The target is a regulatory protein from Gammaproteobacteria.

Target sequence: MNPVEFAVNAVGGQTAAAKICGKSAVAVWKWVQNGRLPRTEYTGKTKYSKLLAEHSNGRFTEKWLLQAANPDKELV

Starting minibinder sequence: SRAVQREARQLAGAAERHVAELGNSVSLAELEAILAKTTRDILEDMRDFGYSPRDIRLMGRLLREYFAGLMRRVRAAR

Predicted starting complex, target first:
Amino acid sequence: MNPVEFAVNAVGGQTAAAKICGKSAVAVWKWVQNGRLPRTEYTGKTKYSKLLAEHSNGRFTEKWLLQAANPDKELV
Amino acid sequence: SRAVQREARQLAGAAERHVAELGNSVSLAELEAILAKTTRDILEDMRDFGYSPRDIRLMGRLLREYFAGLMRRVRAAR
């Protein structure tokens, strides 16, 4: 299970994660297929990882998800 | 490119499954808005992942075509 799939499942699934993030369900599905989050998470433009962590009942942290789902494998 | 065409088919399939899960819980207008937002979100993400402008334009065309066809089928079924 990749880290994006884990996070999405932890908040109640694809549709729930989409509502949390303000994204379409299919766009979240694509994140899960890729195992990555958009680079906007790392520039600070978007806060999907924070929102997901807040709804996870402590199952994971924002920091963990950002590190695990980095599209470039490095967070600078 | 062939990779973009495969991705578009995968995304269209995912969208069709999602529309089927929603059933009649949303209006036809809401479904159109969902598919339009899906297209915008996918193209935005492609820019963030470094796809070429040509590939982004191709994806946009393919998704709009697939979603228009999907909406025709949904309208016919309701």

Every structure and binding outcome described here is computed rather than measured.

Problem: Binder L43, in helix 2, has no lasting target contact. Is L43→Q predicted to bind tighter, looser, or the same?

Solution: The same. Glutamine makes no lasting contact either. The starting design remains the parent, the best design so far, on which each trial builds.

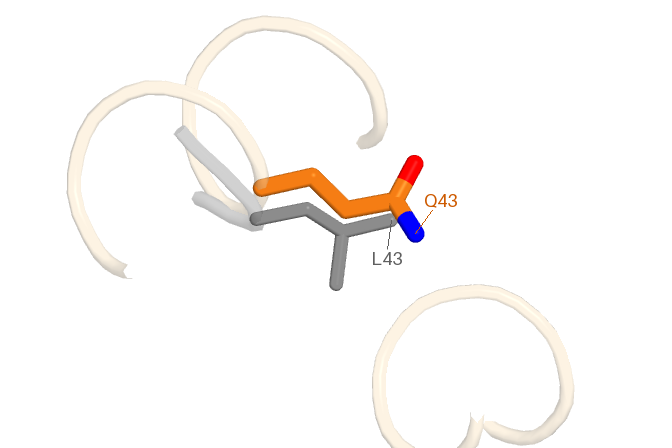
L43→Q, with no target residue near enough to draw; close-ups show old side chains gray, new ones orange and target residues blue. These views use one predicted model apiece and draw its polar contacts as dashes; a bond that most other predictions lack is treated as absent in the text.

Problem: Binder E65 and G69, in helix 3, have no steady target partners. How should E65→Q with G69→P rank against the parent in predicted binding?

Solution: Above it, and both are carried forward. Neither new residue engages the target. Elsewhere, binder E7 meets target K30, and binder D48 loses a backbone hydrogen bond to target R39. These shifts do not clearly explain the gain, and neither replacement can be credited alone.

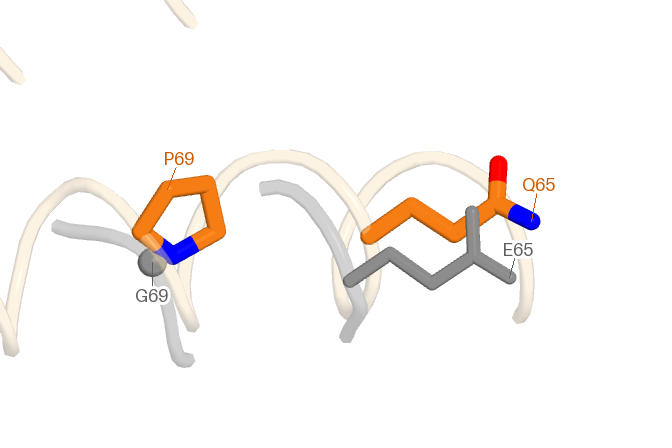
E65→Q and G69→P, with no target residue near enough to draw.

Problem: Binder F49, in helix 2, rests against target R36, L37, P38 and P71, and its backbone hydrogen-bonds to R39. How does predicted binding shift, if at all, with F49→W?

Solution: It hardly shifts, and the parent stays. Tryptophan lies against target R36, P38, R39 and P71, so a larger ring on much the same patch seems to add nothing.

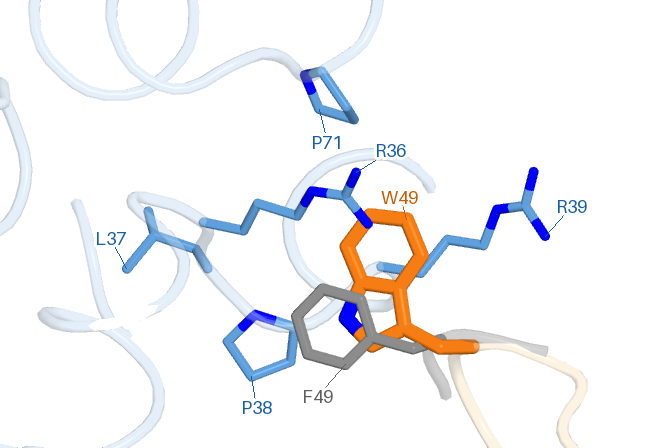
F49→W with target R36, L37, P38, R39 and P71.

Problem: Binder D48, in helix 2, touches target T40. True or false: D48→E changes predicted binding very little.

Solution: False; it deteriorates, and D48 stays. Glutamate still touches target T40, but binder F49 loses target R36, and two helix 1 contacts disappear. With charge unchanged, the extra length is the likely cost.

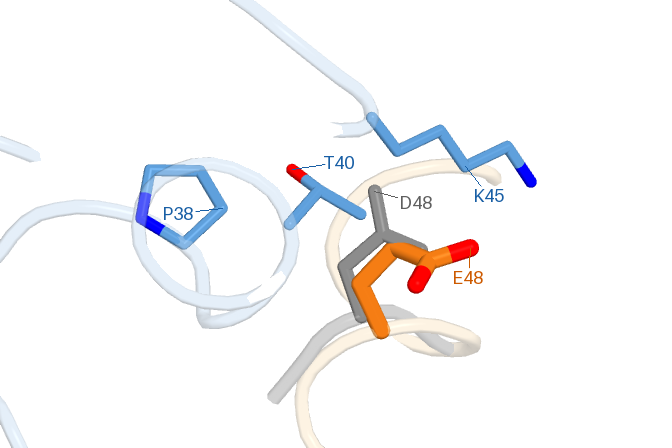
D48→E with target P38, T40 and K45.

Problem: Binder E44, in helix 2, forms a salt bridge with target K23. Is E44→H likely to strengthen binding?

Solution: No, it is predicted to weaken it greatly, so E44 stays. Histidine only grazes target T40. Being mostly neutral, it probably cannot replace the negative charge beside the target's lysine.

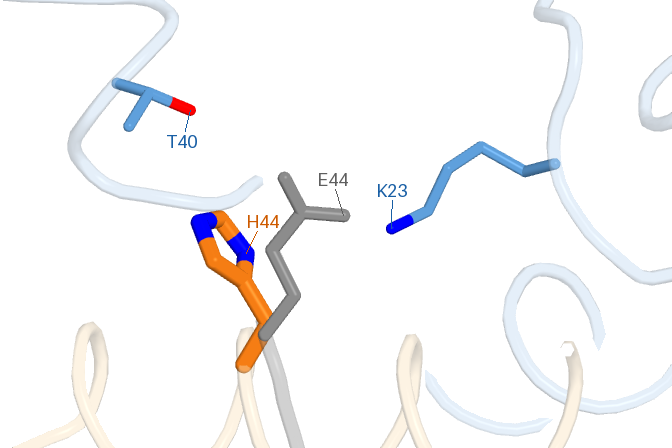
E44→H with target K23 and T40.

Problem: Binder L11, in helix 1, lies against target W29 and K30. What is the predicted verdict on L11→D: tighter, looser, or the same?

Solution: The same, so the parent keeps leucine. Aspartate gives up target W29 but forms a salt bridge with K30, which plausibly offsets the lost hydrophobic contact.

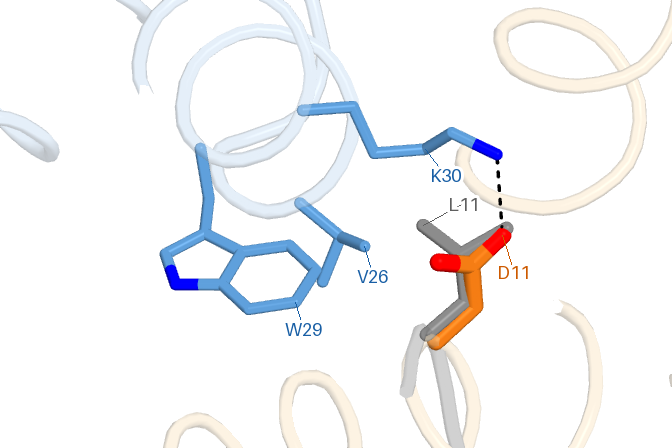
L11→D with target V26, W29 and K30.

Problem: Binder R17, in helix 1, only brushes target W29. Where should R17→W rank against the parent in predicted binding?

Solution: Far below it, and it is dropped. Tryptophan finds no steady partner, and binder E7 loses target K30. Such small contact changes leave the large decline unexplained.

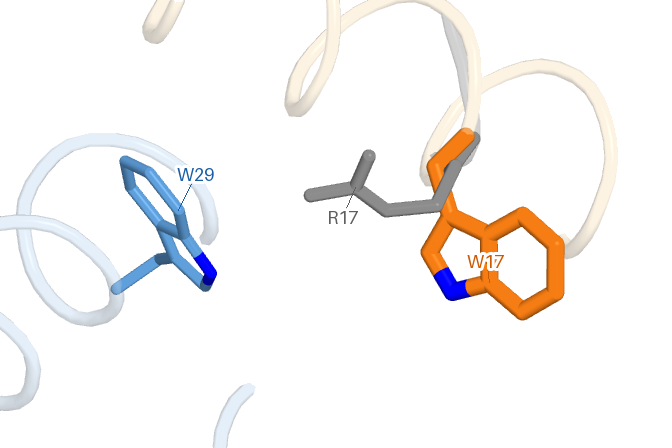
R17→W with target W29.

Problem: Binder D41, in helix 2, forms a salt bridge with target K23 and hydrogen-bonds to the backbone and side chain of S24. Does D41→E shift predicted binding?

Solution: It shifts downward, and D41 stays. Glutamate keeps both hydrogen bonds and still touches target K23, but the salt bridge is gone. The extra methylene probably misplaces the charge.

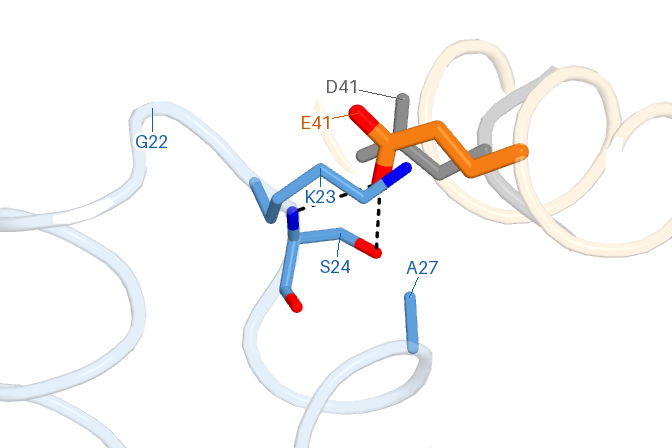
D41→E with target G22, K23, S24 and A27.

Problem: This trial returns to binder L11, which contacts target W29 and K30. True or false: L11→S leaves predicted binding nearly unchanged.

Solution: False; it worsens, and leucine stays. Serine merely skims target V26, W29 and K30. It apparently sacrifices leucine's packing without the compensating salt bridge that aspartate offers.

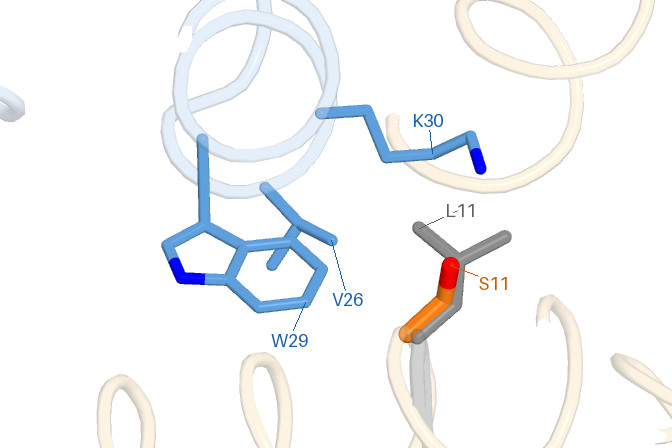
L11→S with target V26, W29 and K30.

Problem: Binder D48 sits against target T40. Is D48→V likely to strengthen binding?

Solution: No, predicted binding is much weaker, and the parent stands. Valine still touches target T40, but the bridge from binder E44 to target K23 is among the contacts lost. A branched, uncharged residue may suit this polar spot poorly and disturb its neighbours.

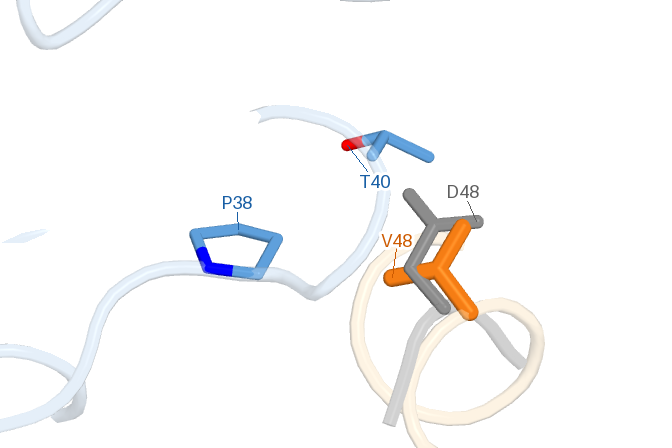
D48→V with target P38 and T40.

Problem: In helix 2, binder K37 hydrogen-bonds to the backbone of target G22 and leans on K23, while binder I42 touches target A27. Is K37→I with I42→V predicted to bind tighter, looser, or the same?

Solution: Much looser, and both are discarded. The binder can no longer be placed reliably on the target. Isoleucine's side chain cannot make lysine's hydrogen bond, and valine offers less bulk, but this trial cannot separate their effects.

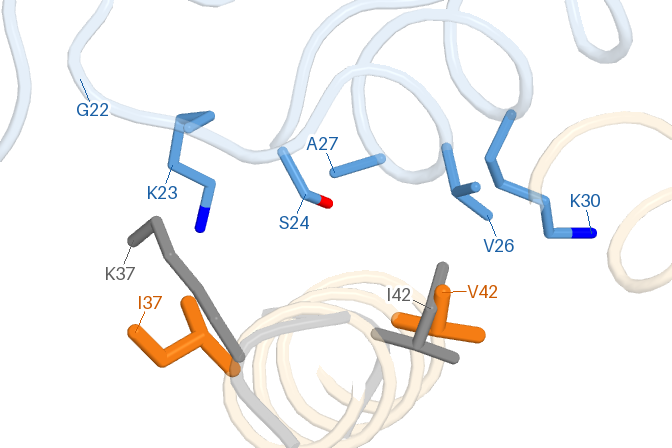
K37→I and I42→V with target G22, K23, S24, V26, A27 and K30.

Problem: Binder D48 touches target T40, and binder F49 contacts target R36 through R39 and P71. How should D48→W with F49→I rank in predicted binding?

Solution: Far below the parent, which stays. No dependable binding arrangement emerges. Losing aspartate fits the earlier declines at binder position 48, though either replacement could contribute.

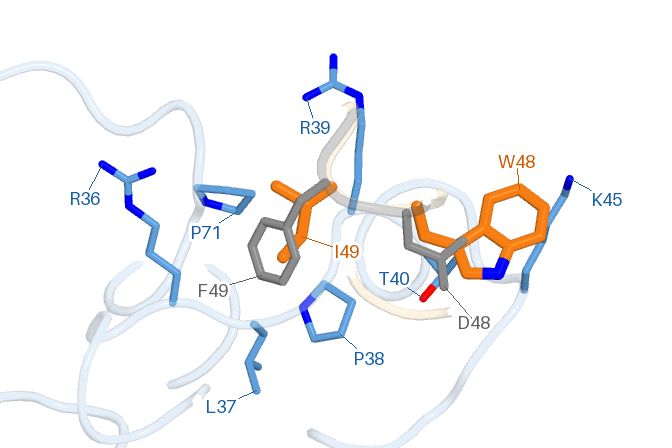
D48→W and F49→I with target R36, L37, P38, R39, T40, K45 and P71.

Problem: Binder D45, in helix 2, forms a salt bridge with target K23 and a hydrogen bond with W31. How, if at all, does D45→E shift predicted binding?

Solution: It shifts upward, and E45 joins the parent. Glutamate keeps both interactions, adds a bridge to target K30 and touches P38. Binder D48 also gains a bridge to target K45, while binder F49 loses target R36 and L37. The longer reach probably helps by letting one acid serve two lysines.

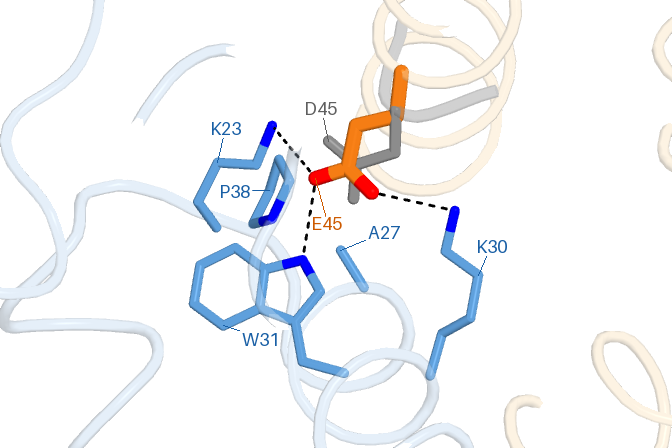
D45→E with target K23, A27, K30, W31 and P38.

Problem: Binder I56, in helix 3, has no lasting target contact. True or false: I56→V changes predicted binding very little.

Solution: True, and I56 stays. Valine also makes no lasting contact, and the binder seems to tolerate one less carbon here.

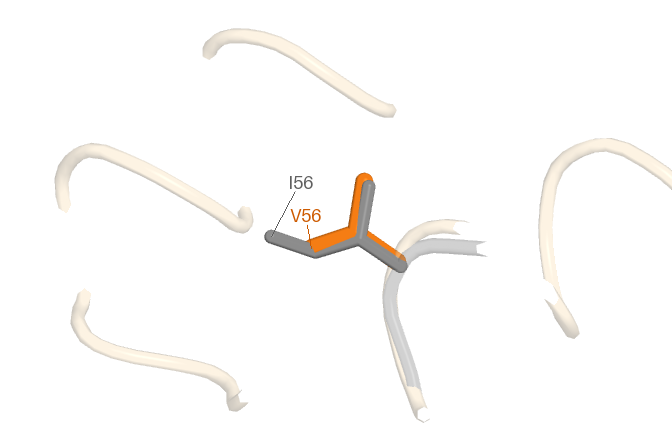
I56→V, with no target residue near enough to draw.

Problem: Binder T38, in helix 2, nestles against target V26. Is T38→Y likely to strengthen binding?

Solution: No, it is predicted to weaken it sharply, so T38 stays. The binder's placement becomes uncertain. Tyrosine may be too large for the space threonine occupies.

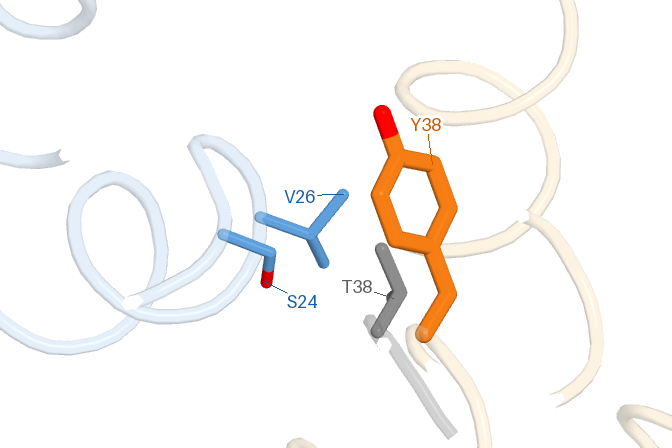
T38→Y with target S24 and V26.

Problem: Binder D48 now touches target T40 and pairs with K45. What is the predicted verdict on D48→R: tighter, looser, or the same?

Solution: Far looser, and aspartate stays. There is no reliable complex to inspect, but reversing the charge probably turns attraction to target K45 into repulsion.

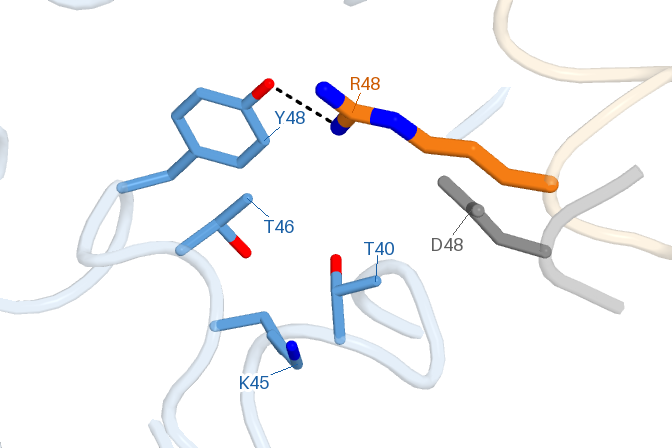
D48→R with target T40, K45, T46 and Y48.

Problem: Binder F49 now rests on target R39 and hydrogen-bonds to it through the backbone. Where should F49→D rank in predicted binding?

Solution: Above the parent, and it is carried forward. Aspartate only grazes target R39, so direct contacts do not explain the gain. Longer-range attraction to that arginine is one possibility.

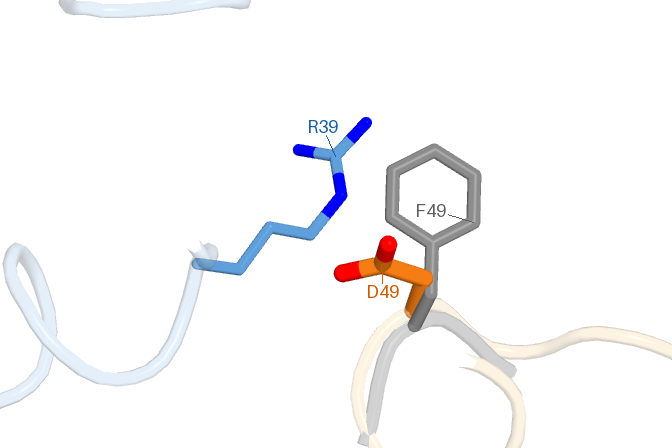
F49→D with target R39.

Problem: Binder G60, in helix 3, has no steady target partner. Does predicted binding shift with G60→A?

Solution: It does not shift appreciably, and G60 stays. Alanine has no partner either, and its greater preference for helices brings no evident benefit.

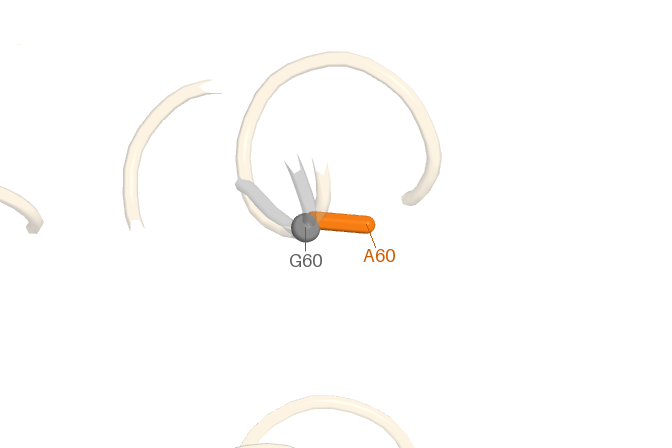
G60→A, with no target residue near enough to draw.

Problem: In helix 1, binder Q10 brushes target W29, and binder L11 lies against target V26, W29 and K30. True or false: Q10→R with L11→I changes predicted binding very little.

Solution: True, and neither is kept. Arginine brushes target W29, isoleucine only skims V26 and W29, and binder E45 loses its bridge to target K23. The contacts do not explain why these losses cost so little.

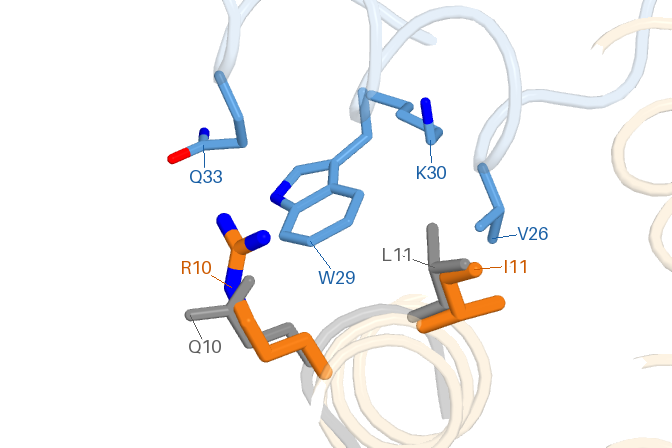
Q10→R and L11→I with target V26, W29, K30 and Q33.

The best design overall carries D45→E, F49→D, E65→Q and G69→P. It is predicted to bind far better than the start, with a confidently modelled interface.

Final sequence: SRAVQREARQLAGAAERHVAELGNSVSLAELEAILAKTTRDILEEMRDDGYSPRDIRLMGRLLRQYFAPLMRRVRAAR

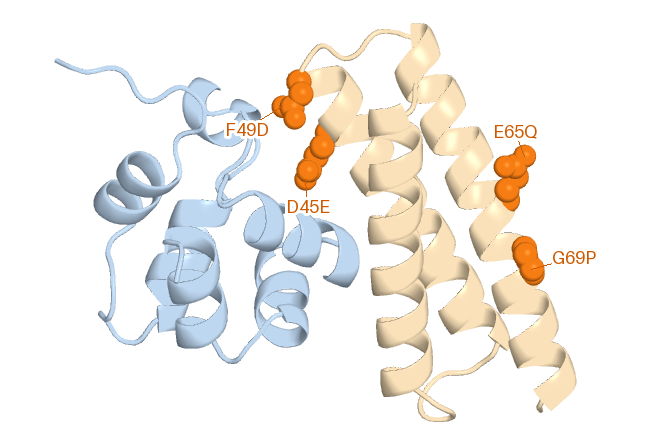
The final complex, with the target pale blue, the binder pale orange and side chains that differ from the start as orange spheres.

The predictions favor an acidic face on binder helix 2, with each side chain's length matched to its partners. Short D41 suits target K23 and S24, longer E45 reaches target K23, K30 and W31, and short D48 suits target T40 and K45. They also favor binder E44 and D49, although neither holds a steady contact in the final complex.

Around these acids, binder K37 hydrogen-bonds to target G22, compact T38 fits against target V26, and I42 meets target K30. On helix 1, binder A14 covers target V26 and W29, and H18 meets target A25. Binder position 11 appears to need either hydrophobic bulk or an acid that pairs with target K30.

On the binder, the predictions argue against lengthening D41 or D48, removing the negative charge at 44 or 48, placing serine at 11, putting large aromatics at 17 or 38, and combining K37→I with I42→V.